# Mutating a minibinder against a DUF309 domain-containing protein

The target was a DUF309 domain-containing protein from Bacillaceae.

Target sequence: MKNYPKAYIDFLIEFHCTRDFFECHEIMEEYWKEHNENHWLGLIQLAVAIYHERQKNYSGSLRLYEKSLNHLKESETAFRQLGLDVKTLSDMTRQRILNIKNGGGYKTMNLPISDNQLVALCKEKCAQIQLTWCDNDNQSDESLVYRHKLRDRSDVIEERLKSLDKKK

Starting binder sequence: GEERRRRLSAFLAALIDKYEPRIQALNEAGGLTDEERDQAATEALFQDASAELRAFLRELDPGITEERIEVVVDDLRIQFRFISSNY

Modelled complex:
């Protein structure tokens, strides 16, 4: 199997098994700080766009889908090396934009992963936490829809302060 | 320690509740470019909120270093970026 960053695998688990797109953003933003490449930003934009679509913040969602499409175009090789079918992902993202503009309802999104060994690993990891890979997303789950305001930030802040202390 | 953490958590939640409607209004406003939204309006809201947070942190922990203040303020910046869709 190709060697994928742990942060990317964790992102895929949250994206497809928990549907916690806020957590997708937390994981990848932390990785992106250390690996400042545009394809990681493109994944963040996609996850955050989906989060805002579920919350019916359509203006913010559309802006982020468009930015993610630009990164898909500009960094096509990097996305392909992440085991993604870039053409299919671009088409799906364009369709989500059109769906929002046409007043359509939210639908579950699954990333088009072309690397079967990556899919098998992700299925195994989802099973280990007693979840189903690519399960339908529950739009009624307020703990996911409003995750950004319901999560206690003090744990994240404490961890960052501990990291600061270690660097001294 | 535990009481300070509880007070910080409550303050941060209240701060987000206070500012989120203003941020969402920017997301819905027509006629703004991404840069106008990011630099002029969202940054101004963030500066106001961070000033409140800095004052609270100094009251909560009078010995707090500026370095530690910036860690907490950076978390607020991340939350404002997320809420405003500014990625």
């Amino acid at each position: 199997m190709k060697n994928y960053p742990k942060a990317y695998i964790d992102f895929l688990i949250e994206f497809h098994c928990t549907r916690d797109f806020f957590e997708c953003h937390e994981i990848m933003e932390e990785y992106w700080k250390e690996h400042n490449e545009n394809h990681w930003l493109g994944l963040i934009q996609l996850a955050v766009a989906i989060y805002h679509e579920r919350q019916k913040n359509y203006s913010g969602s559309l802006r982020l889908y468009e930015k993610s499409l630009n990164h898909l175009k500009e960094s096509e090789t990097a996305f392909r090396q992440l085991g993604l079918d870039v053409k299919t992902l671009s088409d799906m993202t364009r369709q989500r934009i059109l769906n929002i503009k046409n007043g359509g309802g939210y639908k579950t999104m699954n990333l088009p992963i072309s690397d079967n060994q990556l899919v098998a690993l992700c299925k195994e990891k989802c099973a280990q936490i007693q979840l189903t890979w690519c399960d339908n997303d529950n739009q009624s789950d307020e703990s996911l829809v409003y995750r950004h305001k319901l999560r206690d930030r003090s744990d994240v802040i404490e961890e960052r302060l501990k990291s600061l202390d270690k660097k001294k | 320690g535990e009481e300070r953490r509880r007070r910080l958590s409550a303050f941060l939640a209240a701060l987000i509740d206070k500012y989120e409607p203003r941020i969402q209004a920017l997301n819905e406003a027509g006629g703004l470019t991404d840069e106008e939204r990011d630099q002029a309006a969202t940054e101004a809201l963030f500066q106001d909120a961070s000033a409140e947070l800095r004052a609270f942190l100094r009251e909560l922990d009078p010995g707090i270093t500026e370095e530690r203040i910036e860690v907490v303020v950076d978390d607020l910046r991340i939350q404002f970026r997320f809420i405003s869709s500014n990625y």

All structures and binding outcomes here came from prediction, not measurement.

(1) Glu67Arg with Ile83Leu, both in the binder's third helix, was expected to leave affinity intact. Reversing the charge at position 67 removed a salt bridge to target Lys168 but preserved contact with target Leu164. Leucine rested against target His148, as isoleucine had. The salt bridge seemed dispensable, and the starting design remained the running best.

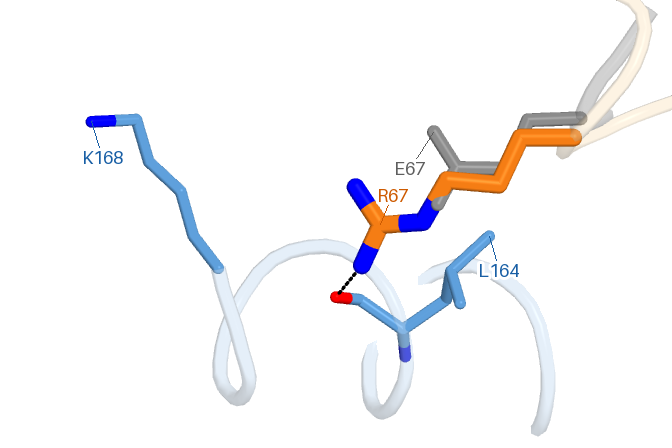
Glu67Arg beside target Leu164 and Lys168, with the old side chain gray, the new one orange and target residues blue. Each close-up shows one of several predicted models, with close polar atoms joined by dashes; the text follows the consensus of the predictions, so the two can differ.

(2) What Asp38Tyr and Ser85Gly did to predicted binding was strengthen it. In the second helix, Asp38 had lacked a steady partner, whereas tyrosine lay against target Arg63. In the binder's tail, Gly85 gave up serine's hydrogen bond to target His52 and its contacts with target Gly60 and Leu64, instead hydrogen-bonding to Arg63 through its backbone. Binder Glu35 and Asn86 also engaged that arginine, while binder Asn27 lost its bond to it. Aromatic rings suit arginine's flat charged group, and glycine allows unusual backbone angles, so either mutation might have helped. Both were carried forward.

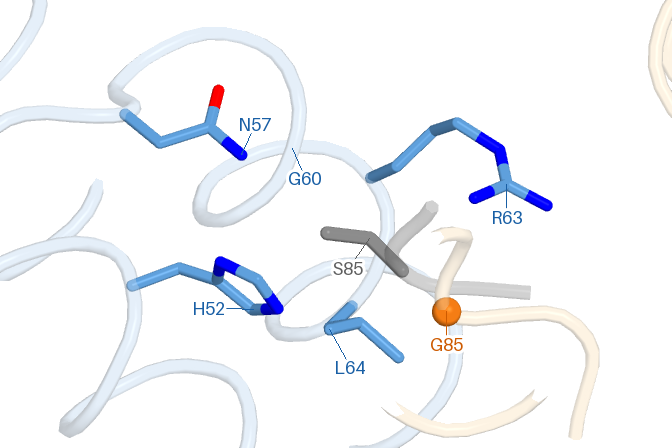
Ser85Gly with target His52, Gly60, Arg63 and Leu64.

(3) Consider Glu20Asp with Asn27Glu, in the first helix. Relative to the running best, modelled affinity was neither raised nor lowered. Asp20 kept the hydrogen bond to target His148 and the salt bridge to target Lys149, but no longer nestled against the histidine. Glu27 turned glancing contacts into hydrogen bonds with the target's Asn57 and Gly60 backbone, plus a salt bridge to its Arg63. Binder Tyr87 lost a backbone bond to target Gln45. Gains and losses may have cancelled, and neither mutation was kept.

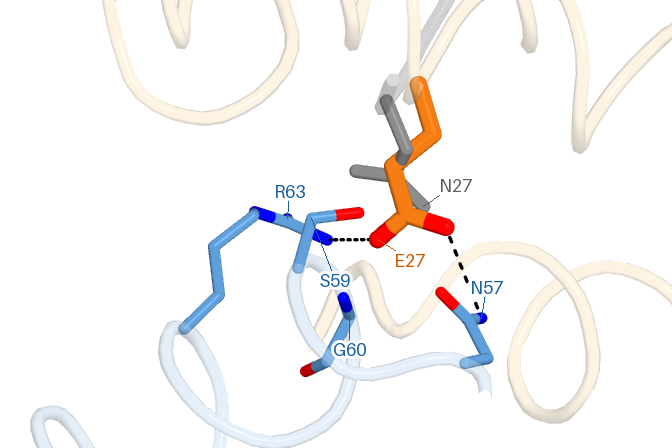
Asn27Glu with target Asn57, Ser59, Gly60 and Arg63.

(4) Glu20Thr in the binder was expected to lower affinity for the target. Glutamate had bonded to target His148 and Lys149, whereas threonine only grazed the histidine. Since aspartate had preserved those bonds in a tolerated candidate, the likely requirement was a carboxylate within reach of both partners. Glu20 stayed.

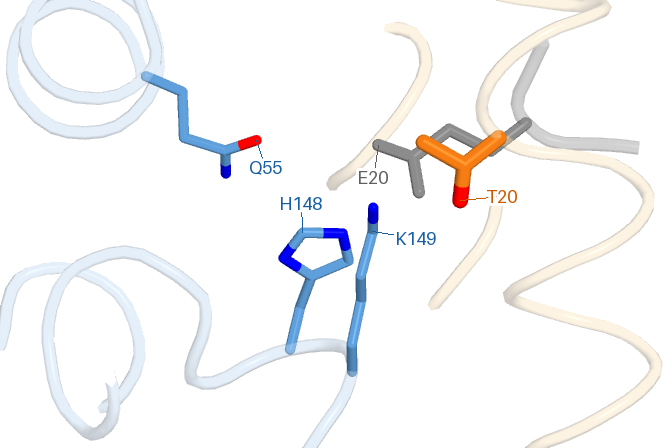
Glu20Thr with target Gln55, His148 and Lys149.

(5) What Asp75Glu and Phe82Val, in the third helix, did to computed binding was leave it as it was. Glu75 retained the salt bridges to target Arg153 and Arg160 and added packing against the latter. Val82 still met target Phe22, His25 and Tyr51 but fell short of target Val48 and His148. New contacts elsewhere, including binder Ile16 against target Lys149, may have compensated for the smaller side chain. The pair was set aside.

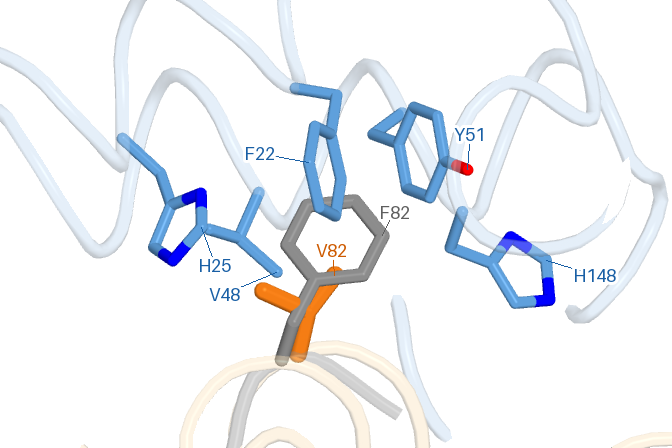
Phe82Val among target Phe22, His25, Val48, Tyr51 and His148.

(6) Arg5Tyr with Phe82Leu was expected to preserve affinity. In the first helix, position 5 traded polar bonds with target Ser154 and Asp155 for packing against target Glu158 and Leu161. Leu82 reached all of phenylalanine's partners, suggesting that this largely aromatic pocket could accept a hydrophobic side chain without a ring. The running best was unchanged.

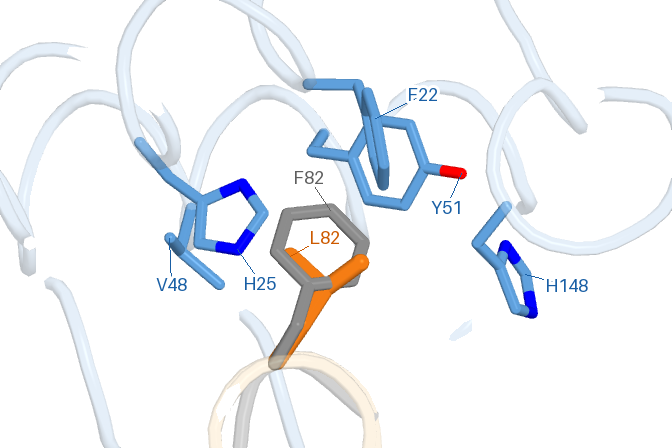
Phe82Leu among target Phe22, His25, Val48, Tyr51 and His148.

(7) Consider Ser9Tyr, in the first helix. Predicted affinity neither rose nor fell. Serine had hydrogen-bonded to target Asp152 and Ser154, while tyrosine leaned on Ser154 and bonded to its backbone. Binder Val72 also lost contact with target Ile157. The exchange was apparently about even, and serine was retained.

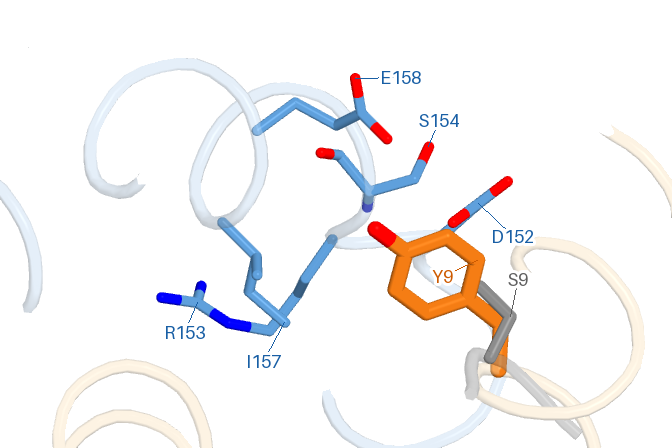
Ser9Tyr with target Asp152, Ser154 and Ile157.

(8) Ser9His with Arg68Ile was expected to leave affinity intact. Histidine kept a hydrogen bond to target Asp152 but not to Ser154. In the third helix, Ile68 maintained contact with target Leu161 while forfeiting the salt bridge to target Asp165. Exposed salt bridges often contribute little because water competes for the charges, which may have applied here. Neither mutation was adopted.

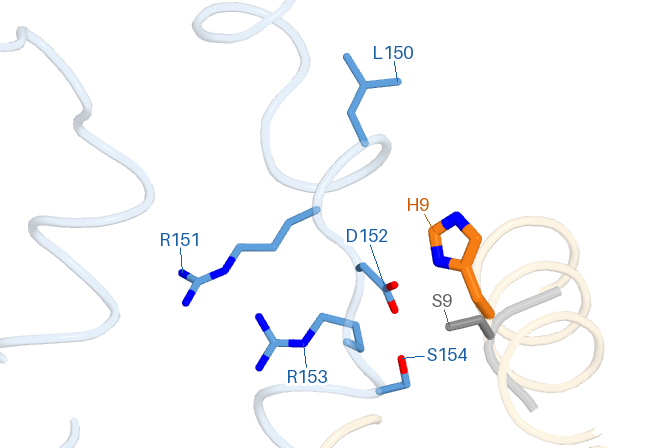
Ser9His with target Asp152, Arg153 and Ser154.

(9) Glu35Met, in the second helix, left modelled binding as it was. Methionine lay along target Arg63 but could not reproduce glutamate's salt bridges to that residue and target Lys67. Binder Asn27 gained hydrogen bonds to target Asn57, Ser59 and Arg63, while binder Asn86 lost its bond to Arg63. This reshuffling perhaps offset the missing charge. Glu35 stayed.

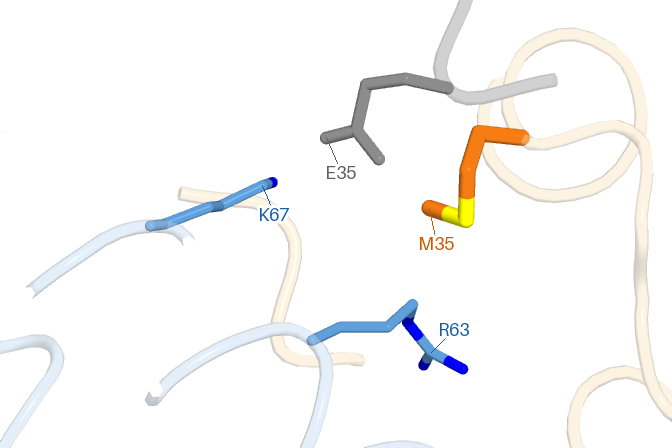
Glu35Met with target Arg63 and Lys67.

(10) Consider Arg5Lys. This candidate's predicted affinity was level with that of the running best. Lysine lost the hydrogen bond to target Ser154, kept the salt bridge to target Asp155 and added one to target Glu158. Either positive side chain suited this acidic patch, although the earlier tyrosine candidate hinted that charge was optional. Arginine was retained.

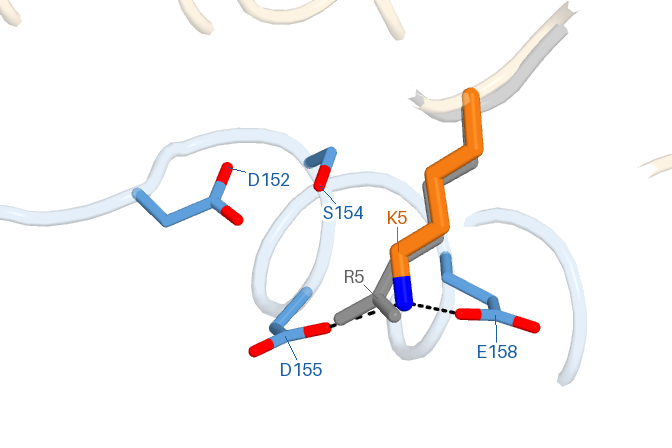
Arg5Lys with target Ser154, Asp155 and Glu158.

(11) Leu12Ile, in the first helix, was expected to leave affinity unchanged. Leucine had only brushed target Arg153 and Ile157, and isoleucine brushed Ile157 alone. With so little contact, moving the side chain's branch point probably mattered little to the target. The mutation was dropped.

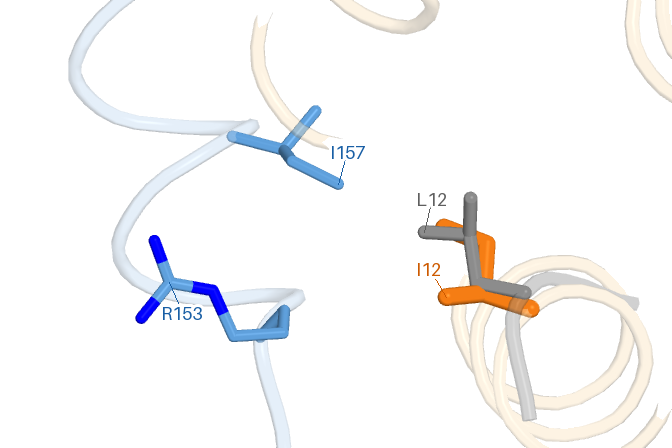
Leu12Ile with target Arg153 and Ile157.

(12) What Asn27Glu and Asn86Glu did to predicted binding was leave it about the same. Glu27 again bonded to the target's Asn57 and Gly60 backbone, and Glu86, in the tail, converted a hydrogen bond with target Arg63 into a salt bridge. However, binder Tyr87 lost its bonds to target Glu29 and Gln45. Those losses, or the cost of stripping water from new charges, may have absorbed any benefit. Neither mutation was kept.

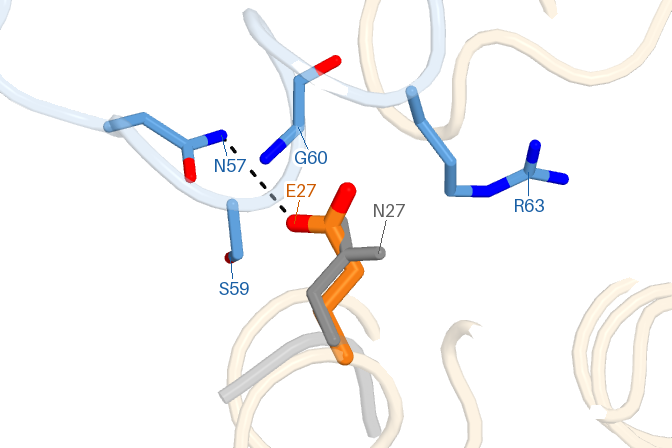
Asn27Glu beside target Asn57, Ser59, Gly60 and Arg63.

(13) Consider Glu67Arg with Ile78Val, both in the third helix. Computed affinity was neither raised nor lowered. Arg67 again lost the salt bridge to target Lys168 while staying against target Leu164. Val78, like isoleucine, merely skimmed target His25, Glu26, Glu29 and Lys33. Both positions seemed peripheral, and the running best stood.

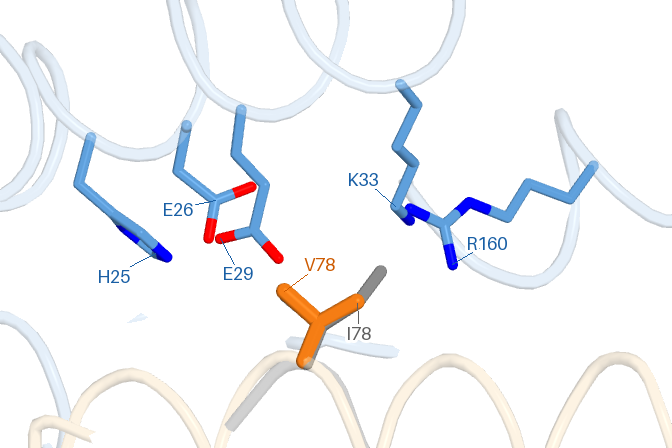
Ile78Val with target His25, Glu26, Glu29, Lys33 and Arg160.

(14) Arg68Phe in the binder was expected to leave affinity intact. The ring kept contact with target Leu161 and reached target Ile157, but the salt bridge to target Asp165 disappeared. Arginine, isoleucine and phenylalanine all offered Leu161 some nonpolar surface, which was plausibly enough at this position. Arg68 stayed.

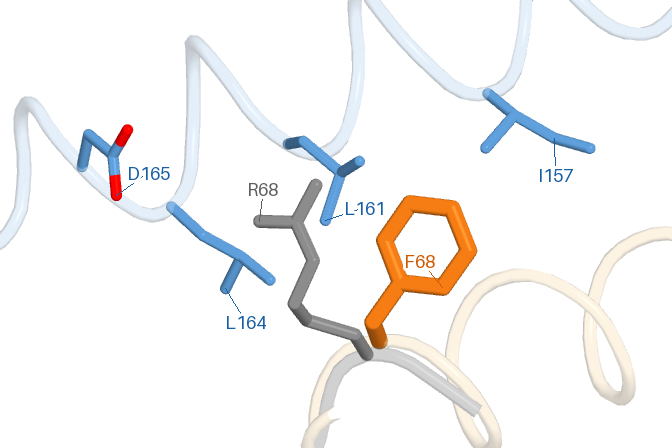
Arg68Phe with target Ile157, Leu161, Leu164 and Asp165.

(15) What Asn27Gln did to predicted binding was strengthen it. Asparagine had only grazed the target, whereas glutamine, one methylene longer, hydrogen-bonded to target Asn57 and settled against target Gly60. Binder Leu32 also came to rest on target Arg63, although binder Tyr87 lost bonds to target Glu29, Gln45 and Lys67. Reach alone was an incomplete explanation, because glutamate had made similar contacts without a gain. A neutral amide may have suited the site better, but glutamate was never tested alone. This candidate became the running best.

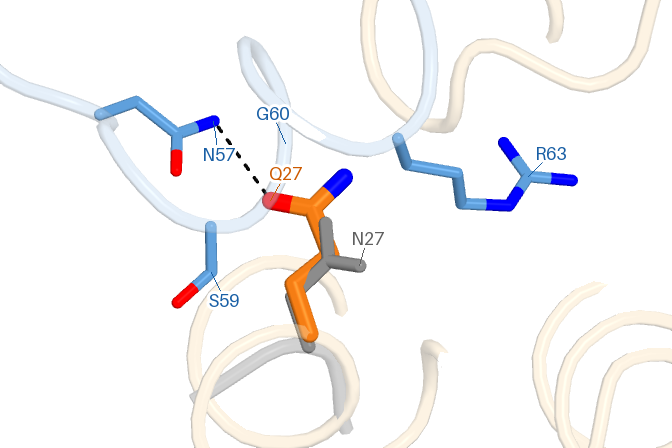
Asn27Gln with target Asn57, Ser59, Gly60 and Arg63.

The best design overall carried Asn27Gln, Asp38Tyr and Ser85Gly, and was predicted to bind far better than the starting design, with a confidently modelled interface.

Final binder sequence: GEERRRRLSAFLAALIDKYEPRIQALQEAGGLTDEERYQAATEALFQDASAELRAFLRELDPGITEERIEVVVDDLRIQFRFISGNY

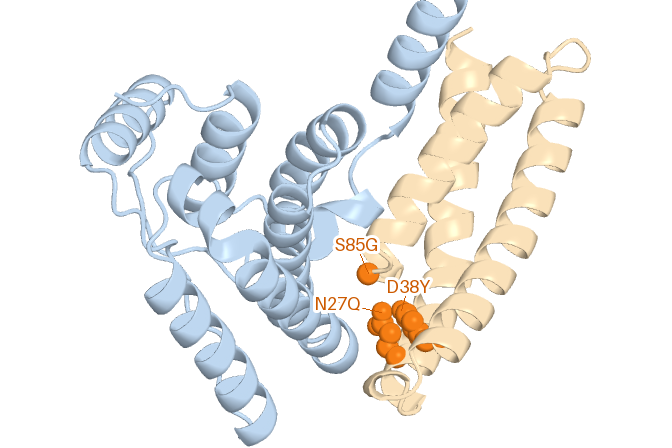
The final complex, with the target pale blue, the binder pale orange and the side chains that differ from the start as orange spheres.

The predictions favored a binder that closely engaged the target's Asn57, Gly60 and Arg63. That meant glutamine at binder position 27, and Tyr38 together with Gly85, whose separate contributions remained unknown. They also favored an acidic side chain at binder position 20, facing target His148 and Lys149. A short, neutral threonine there was the change to avoid.

The rest of the modelled interface rested on a hydrophobic binder residue 82 among target Phe22, His25 and Tyr51, and an acidic binder residue 75 facing target Arg153 and Arg160. Binder Tyr87 lay against target Leu41, Ile44 and Val48, and binder Arg81 paired with target Glu29, though neither was varied. Binder positions 5, 9, 35, 67 and 68 accepted quite different side chains without predicted benefit, and extra salt bridges were no guarantee of higher predicted affinity.